# Antibody Fv substitutions against a Thermotoga DUF933 protein

An aspartate in a surface loop, flanked by a lysine and a tyrosine, marks this site on a DUF933 domain-containing protein from an unclassified Thermotoga. Every structure and outcome here is computed, and none has been measured.

Target sequence: MKLEEELKFLPEEEAEVFRREYNLFGDKRKEFFEKVLKLLNLIRFLTATQNEARSWTIKKGSTAYEAAGLIHSDIQKGFIKVEVIPFERYVEFGSLKKAREAGAVETHGKDYIVREGDVIHFLFRA

Starting Fv: VH: EVQLVESGGGLVQPKGSLKLSCAASGFTFDDYSMNWVRQAPGKGLEWVARIRSERNGYVTYYADSVKDRFTISRDDSQSMLYLQMNNLKTEDTAMYYCVRDIMDYWGQGTSVTVSS VL: DIQMTQSPASLSASVGETVTITCRASGNIDGEVAWFQQKQGKSPQLLVYNADYLEDGVPSRFSGSGSGTQYSLKINSLQPEDFGSYYCQHGPISFATFGGGTKLEIK

Structure prediction before any mutation:
Amino acid sequence: MKLEEELKFLPEEEAEVFRREYNLFGDKRKEFFEKVLKLLNLIRFLTATQNEARSWTIKKGSTAYEAAGLIHSDIQKGFIKVEVIPFERYVEFGSLKKAREAGAVETHGKDYIVREGDVIHFLFRA
Amino acid sequence: EVQLVESGGGLVQPKGSLKLSCAASGFTFDDYSMNWVRQAPGKGLEWVARIRSERNGYVTYYADSVKDRFTISRDDSQSMLYLQMNNLKTEDTAMYYCVRDIMDYWGQGTSVTVSS
Amino acid sequence: DIQMTQSPASLSASVGETVTITCRASGNIDGEVAWFQQKQGKSPQLLVYNADYLEDGVPSRFSGSGSGTQYSLKINSLQPEDFGSYYCQHGPISFATFGGGTKLEIK
């Protein structure tokens, strides 16, 4: 998974490289993949840690609570809330901390409906 | 900055009607469930109604004390929350608060007095 | 429906004291409880969510605890600005229920 690369370590130059790789340069393969996701009624969201970014695929219309369960049952079981920012905005700030300080991160509960391209930080009781 | 500003309160007679409004700003209103909570003078907090987001089907919930008399609604294009109150009773006299989702943000409230 | 029984209904204390307010649910709510502070003439403010998580900007002298059906809000070293009313609340996605409130007054 190309999206498992660490989004939070992306200065602008590295973010551009990741963005190009994600777009699969010259590429009918990206167009095909996006068409397949749309036909299957699927969307993608991202999670990011200090050293790793990862993408996840879930049904369009899924809640944050359902997305937590996709990642790990313990995250769903201990669910508290989510912090959400669109990927494009995340890249502008370079980290979740900077985005939060700028007021660009939204806090939501269990019934938030995940959007394509959301970067989501799950807060949960371990 | 998240802001919730209620309006439309006032004095109304029993069996009358009133429509409250709440203007929201500083957040993506479309993505949030919204609530009305009221507080009668000198009394505690009472949850009144909730409306979920469009993506959750605009599902509504009401306290038993107001069911069939009050209607919660929203206009996502204008970031507005509403409460239509019909067949008002003196026990509906309260400060009415617009409250976001998990109740992390509250407006300053609008006062409704139901009296003859 | 879950009922929330809050105690005491009123409490007198001096600045510097430590107080505890309790809330009992009529059934297991698995930590889905929040605590609110309301100063006279103002709207409520969230202090604690999910039983023991402090909302951003809330002083660390506030803490929440509990499990199952019994929950508490503790205020260490009361300050003059802490006097007012306190409410517990249980709120799943659909309905919400508040406790009856606790009025904290200066002695």
């Amino acid at each position: 998974m190309k999206l498992e690369e660490e989004l939070k370590f992306l200065p602008e130059e590295e973010a551009e490289v990741f963005r190009r790789e994600y777009n699969l340069f010259g590429d009918k393969r990206k167009e095909f993949f996006e068409k397949v996701l749309k036909l299957l009624n699927l969307i993608r969201f991202l999670t990011a840690t200090q050293n790793e970014a990862r993408s996840w695929t879930i049904k369009k219309g899924s809640t944050a609570y359902e997305a937590a369960g996709l990642i790990h049952s313990d995250i769903q079981k201990g669910f508290i809330k989510v912090e959400v920012i669109p990927f494009e905005r995340y890249v502008e700030f370079g980290s979740l901390k900077k985005a939060r300080e700028a007021g660009a991160v939204e806090t939501h509960g269990k019934d938030y409906i995940v959007r394509e391209g959301d970067v989501i930080h799950f807060l949960f009781r371990a | 900055e998240v802001q919730l500003v209620e309006s439309g309160g006032g004095l109304v007679q029993p069996k009358g009607s009133l429509k409250l409004s709440c203007a929201a700003s500083g957040f993506t209103f479309d993505d949030y469930s919204m609530n009305w909570v009221r507080q009668a003078p000198g009394k505690g907090l009472e949850w009144v109604a909730r409306i979920r987001s469009e993506r959750n089907g605009y599902v509504t919930y009401y306290a038993d004390s107001v069911k069939d008399r009050f209607t919660i609604s929203r206009d996502d294009s204008q970031s507005m929350l509403y409460l239509q109150m019909n067949n008002l009773k003196t026990e509906d006299t309260a400060m009415y608060y617009c409250v976001r989702d998990i109740m992390d943000y509250w407006g300053q409230g609008t006062s409704v007095t139901v009296s003859s | 429906d879950i009922q929330m029984t809050q105690s005491p209904a009123s409490l007198s204390a001096s600045v510097g004291e430590t107080v505890t307010i309790t809330c009992r649910a009529s059934g297991n709510i698995d930590g889905e409880v929040a605590w609110f502070q309301q100063k006279q003439g103002k709207s409520p403010q969230l202090l604690v969510y999910n039983a023991d998580y402090l909302e951003d900007g809330v002083p660390s002298r506030f803490s929440g605890s509990g499990s199952g059906t019994q929950y508490s809000l503790k205020i260490n070293s009361l300050q003059p600005e802490d006097f007012g009313s306190y409410y517990c609340q249980h709120g799943p996605i659909s309905f919400a229920t508040f406790g009856g409130g606790t009025k904290l007054e200066i002695k």

Numbering is sequential along each chain. The aspartate, target Asp111, initially pairs with heavy-chain Arg50 and Arg52. Each mutant is made from and compared with the current lead, beginning with the starting Fv.

## Light-chain I93Y

Light-chain Ile93, in CDR-L3, rests against target Asp111. Tyrosine here is predicted to weaken binding greatly. The mutant has no reliable placement on the target, so this framework of contacts may accommodate the larger ring poorly.

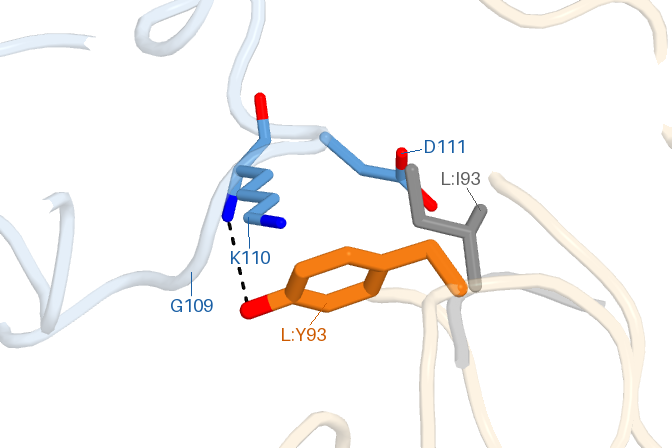
Light-chain I93Y with target Gly109, Lys110 and Asp111, showing the old side chain in gray, the new in orange and target residues in blue. In every panel, a dashed line is a polar contact in that particular model; some don't hold up in repeat predictions, and the text doesn't count them.

## Heavy-chain N56Q

In CDR-H2, heavy-chain Asn56 hydrogen-bonds to the backbone of target Asp111 and lies against Ile113. With glutamine, the modelled interface deteriorates sharply, leaving the binding geometry uncertain. The extra methylene probably carries the amide past its backbone partner.

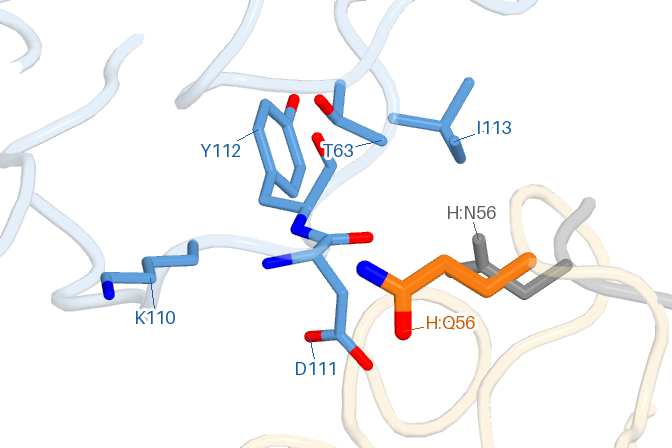
Heavy-chain N56Q overlaid on the earlier design's pose, with target Asp111, Tyr112 and Ile113.

## Heavy-chain Y32H

Heavy-chain Tyr32, in CDR-H1, lies against target Glu106 and His108 and hydrogen-bonds to His108 and the Thr107 backbone. The calculation strongly disfavors histidine and finds no dependable complex. A shorter ring may be unable to reach the same partners.

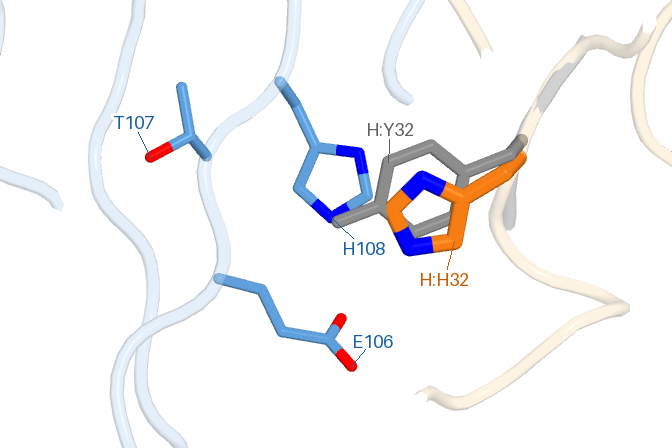
Heavy-chain Y32H overlaid on the earlier design's pose, with target Glu106, Thr107 and His108.

## Heavy-chain Y32L

Leucine replaces the same heavy-chain tyrosine along the target's Glu106–His108 strand. Predicted binding weakens greatly, and the Fv cannot be placed with confidence. Leucine has neither a flat ring nor a hydroxyl, suggesting that hydrophobicity alone is insufficient here.

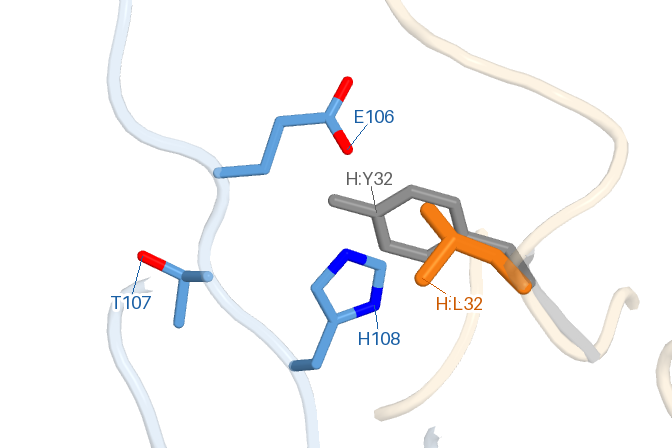
Heavy-chain Y32L overlaid on the earlier design's pose, with target Glu106, Thr107 and His108.

## Heavy-chain T28V

Heavy-chain Thr28, in CDR-H1, hydrogen-bonds to target Glu106 through both side chain and backbone. Valine is heavily disfavored by the calculation, with no trustworthy arrangement emerging. The two residues are nearly the same shape, which points to the lost hydroxyl as the cause.

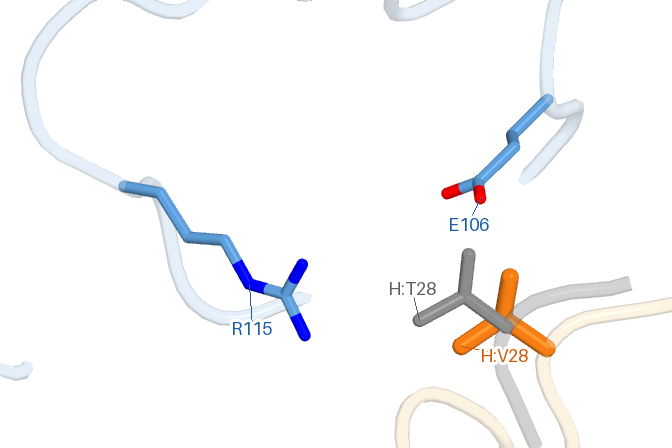
Heavy-chain T28V with target Glu106 and Arg115.

## Light-chain I93N

Asparagine takes the place of light-chain Ile93 against target Asp111. The modelled interface deteriorates markedly and has no well-defined geometry. Although an amide could donate a hydrogen bond to aspartate, isoleucine's shape may suit this setting better than either replacement so far.

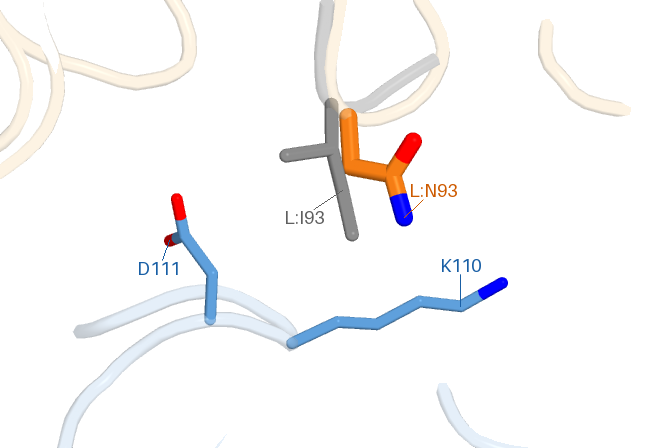
Light-chain I93N overlaid on the earlier design's pose, with target Lys110 and Asp111.

## Heavy-chain D30W

Heavy-chain Asp30, in CDR-H1, only grazes target Arg115. Tryptophan is predicted to weaken binding severely, and no convincing complex forms. So slight a contact explains little, though losing a negative charge near arginine or crowding the loop could contribute.

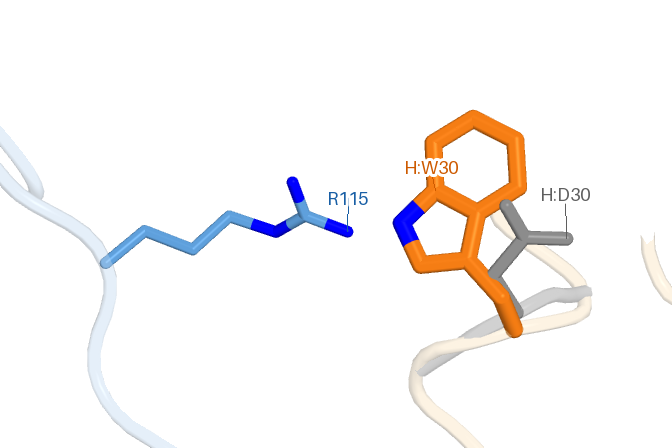
Heavy-chain D30W overlaid on the earlier design's pose, with target Arg115.

## Light-chain D52E

Light-chain Asp52, in CDR-L2, forms a salt bridge with target Arg125. The calculation strongly disfavors glutamate, leaving the Fv's position unresolved. Since the charge is preserved, the position of the carboxylate probably matters.

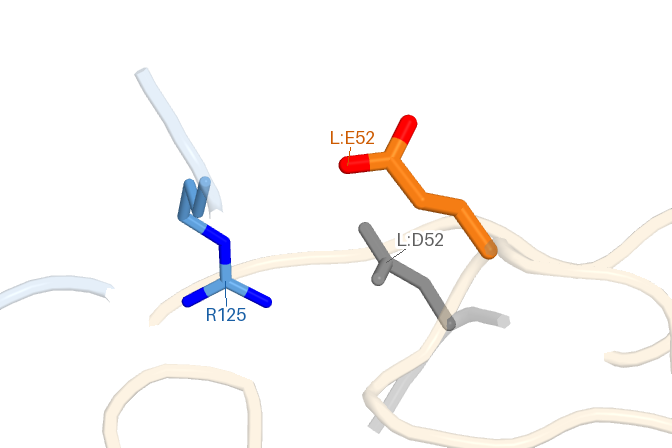
Light-chain D52E with target Arg125.

## Heavy-chain Y32W

Tryptophan replaces heavy-chain Tyr32, with its packing and hydrogen bonds to target residues 106–108. The modelled interface deteriorates steeply and cannot be reliably defined. With smaller and larger residues both disfavored, the strand seems to require tyrosine's particular dimensions and polarity.

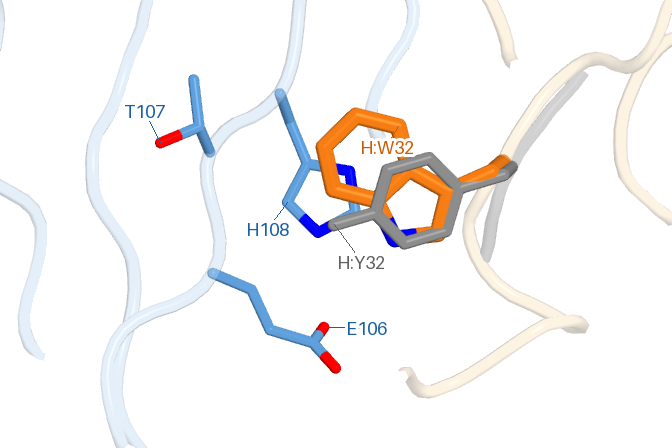
Heavy-chain Y32W overlaid on the earlier design's pose, with target Glu106, Thr107 and His108.

## Heavy-chain M103F

Heavy-chain Met103, in CDR-H3, makes no persistent contact with the target. Phenylalanine is predicted to strengthen binding, and this mutant becomes the current lead. The new residue also lacks a stable target contact, so the interface offers no direct explanation. A more rigid side chain might support the short loop from within the Fv.

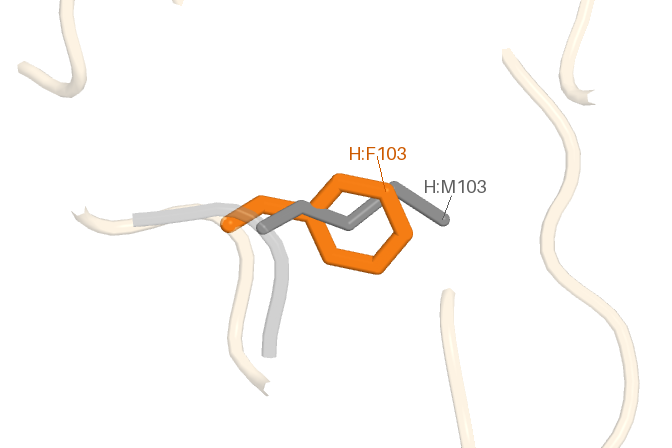
Heavy-chain M103F, with no target residue near enough to be drawn.

## Light-chain I93Y

Light-chain Ile93 still rests on target Asp111 when tyrosine is tried with heavy-chain Phe103 present. The calculation disfavors the substitution, though less severely than before. The ring now lies against target Gly109 and Lys110, with a hydrogen bond to the Lys110 backbone. These additions apparently do not compensate for removing isoleucine.

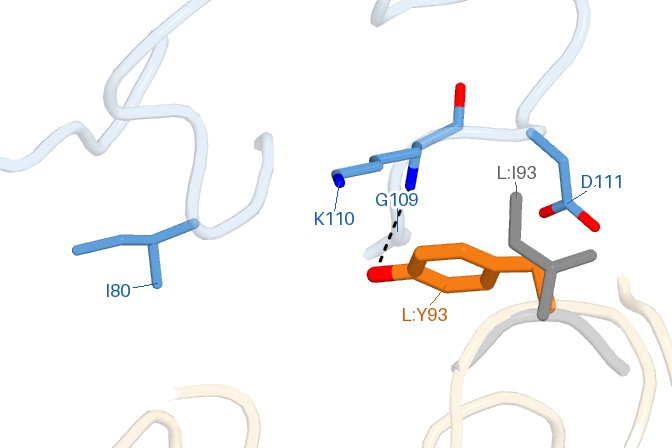
Light-chain I93Y with target Ile80, Gly109, Lys110 and Asp111.

## Heavy-chain I102L

Heavy-chain Ile102, in CDR-H3, brushes target Thr107 and Gly109. With leucine, the modelled interface improves greatly, and the substitution joins M103F in the current lead.

Leucine settles against target Thr107, His108 and Gly109. It branches one carbon farther from the backbone than isoleucine, which probably fits the open surface beside the glycine better. The gain comes despite two lost hydrogen bonds, from heavy-chain Tyr32 to the target Thr107 backbone and from heavy-chain Ser33 to target Asp111.

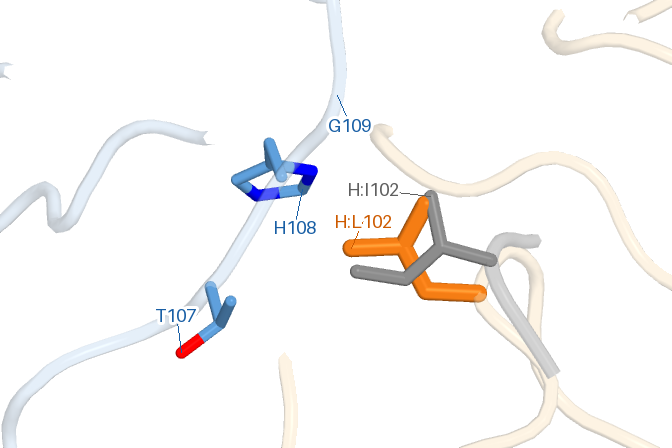
Heavy-chain I102L with target Thr107, His108 and Gly109.

## Heavy-chain N56Q

Glutamine is retested at heavy-chain Asn56, which still engages the target Asp111 backbone and Ile113. Predicted binding again weakens greatly, without a credible docked arrangement. The same result in two backgrounds supports a need for the shorter amide.

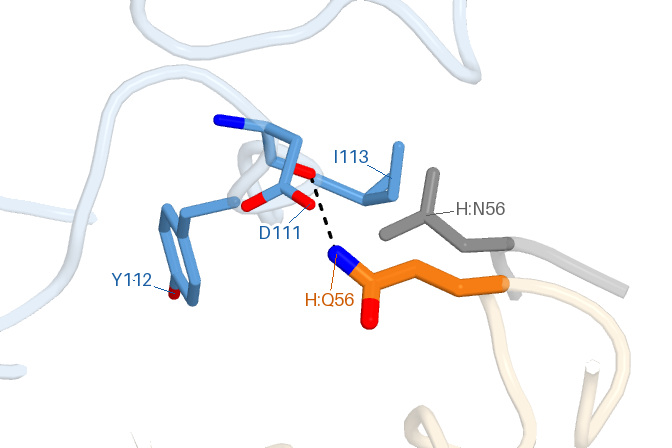
Heavy-chain N56Q with target Asp111, Tyr112 and Ile113.

## Light-chain I93Y

In the current lead, light-chain Ile93 has only a marginal contact with target Asp111. Tyrosine leaves predicted binding essentially unchanged and is not carried forward.

It contacts target Gly109, Lys110 and Asp111 and hydrogen-bonds to the Lys110 backbone, while heavy-chain Leu102 loses its packing on target Thr107. Gains and losses may cancel. The cost of this substitution appears to depend on the rest of the Fv.

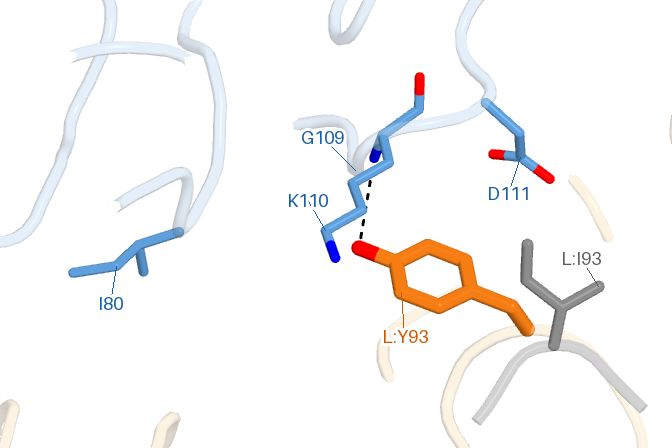
Light-chain I93Y with target Ile80, Gly109, Lys110 and Asp111.

## Light-chain G31K

Light-chain Gly31, in CDR-L1, has no lasting contact with the target. Lysine is favored by the calculation and is added to the current lead.

It lies against target Arg125, even though both are positive. Its long aliphatic stem may supply useful packing while light-chain Asp52, already paired with that arginine, tempers the repulsion. Elsewhere, heavy-chain Tyr32 gains a hydrogen bond to target Glu106 and heavy-chain Leu102 loses its packing on target Thr107, so the benefit may be partly indirect.

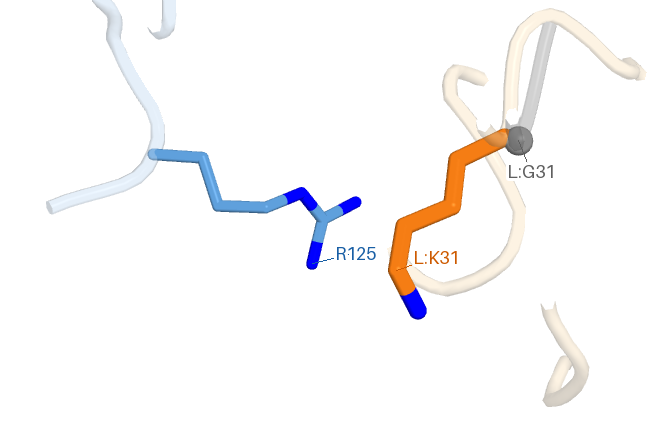
Light-chain G31K with target Arg125.

## Heavy-chain Y32G

Heavy-chain Tyr32 now hydrogen-bonds to target Glu106 and lies against Glu106 and His108. With glycine, the modelled interface deteriorates sharply.

The position loses steady contact with the target, and its surroundings rearrange. Heavy-chain Leu102 leaves target Gly109 for Lys81 and Thr107, and heavy-chain Asp104 gains a hydrogen bond to target Thr107. Heavy-chain Arg55 loses its hydrogen bond to the target Ile113 backbone and its packing on Arg115. The tyrosine therefore seems to help position the neighboring loops as well.

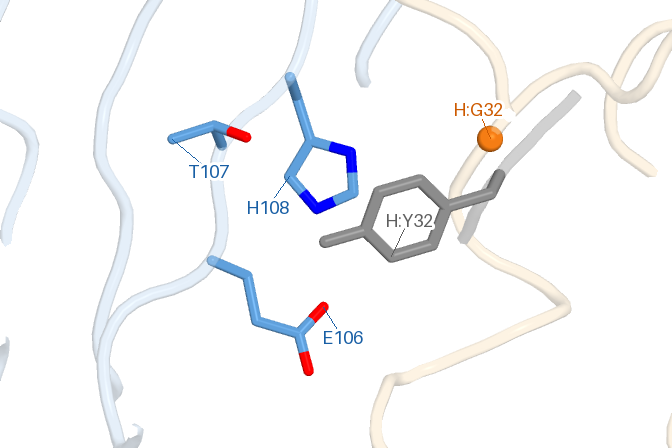
Heavy-chain Y32G with target Glu106, Thr107 and His108.

## The resulting Fv

The best design combines heavy-chain I102L/M103F with light-chain G31K. Its interface is modelled with confidence, and it is predicted to bind much more strongly than the starting Fv.

Final Fv: VH: EVQLVESGGGLVQPKGSLKLSCAASGFTFDDYSMNWVRQAPGKGLEWVARIRSERNGYVTYYADSVKDRFTISRDDSQSMLYLQMNNLKTEDTAMYYCVRDLFDYWGQGTSVTVSS VL: DIQMTQSPASLSASVGETVTITCRASGNIDKEVAWFQQKQGKSPQLLVYNADYLEDGVPSRFSGSGSGTQYSLKINSLQPEDFGSYYCQHGPISFATFGGGTKLEIK

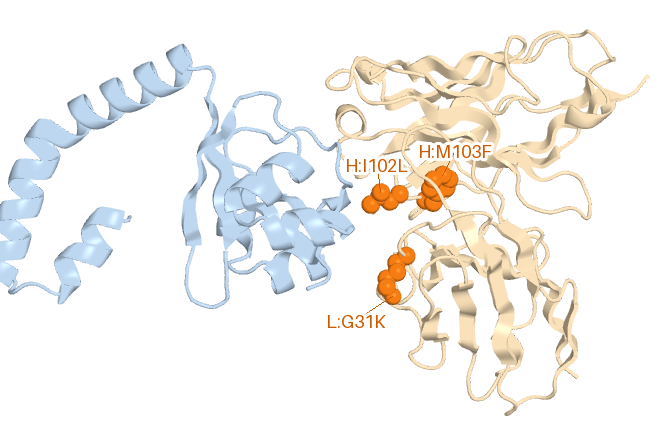
The whole final complex, with the target pale blue, the Fv pale orange and side chains that differ from the start as orange spheres.

## What the target wants from a binder

Along target Glu106–Gly109, the predictions favor a hydroxyl-bearing threonine at heavy-chain 28, tyrosine at heavy-chain 32 and leucine at heavy-chain 102, with phenylalanine at 103 outside the direct interface. Around target Asp111 and Ile113, they favor the short amide of heavy-chain Asn56. At target Arg125, they favor light-chain Asp52 for the salt bridge and Lys31 packed alongside.

Other contacts persist but are untested by substitution. Heavy-chain Asp31 and Arg52 pair with target Arg115 and Asp111, respectively, and heavy-chain Arg55 lies across target Ile113 and Arg115. Light-chain Glu32 pairs with target Lys110, while light-chain Tyr49, Asn50 and Tyr53 cover target Ile80.

The calculations argue against lengthening heavy-chain Asn56 or light-chain Asp52, removing the hydroxyl of heavy-chain Thr28, replacing heavy-chain Tyr32, or putting tryptophan at heavy-chain 30. At light-chain 93, asparagine is disfavored and tyrosine is at best neutral despite its added contacts. Overall, the predictions favor preserving the geometry of the polar contacts and refining positions that engage the target little or not at all.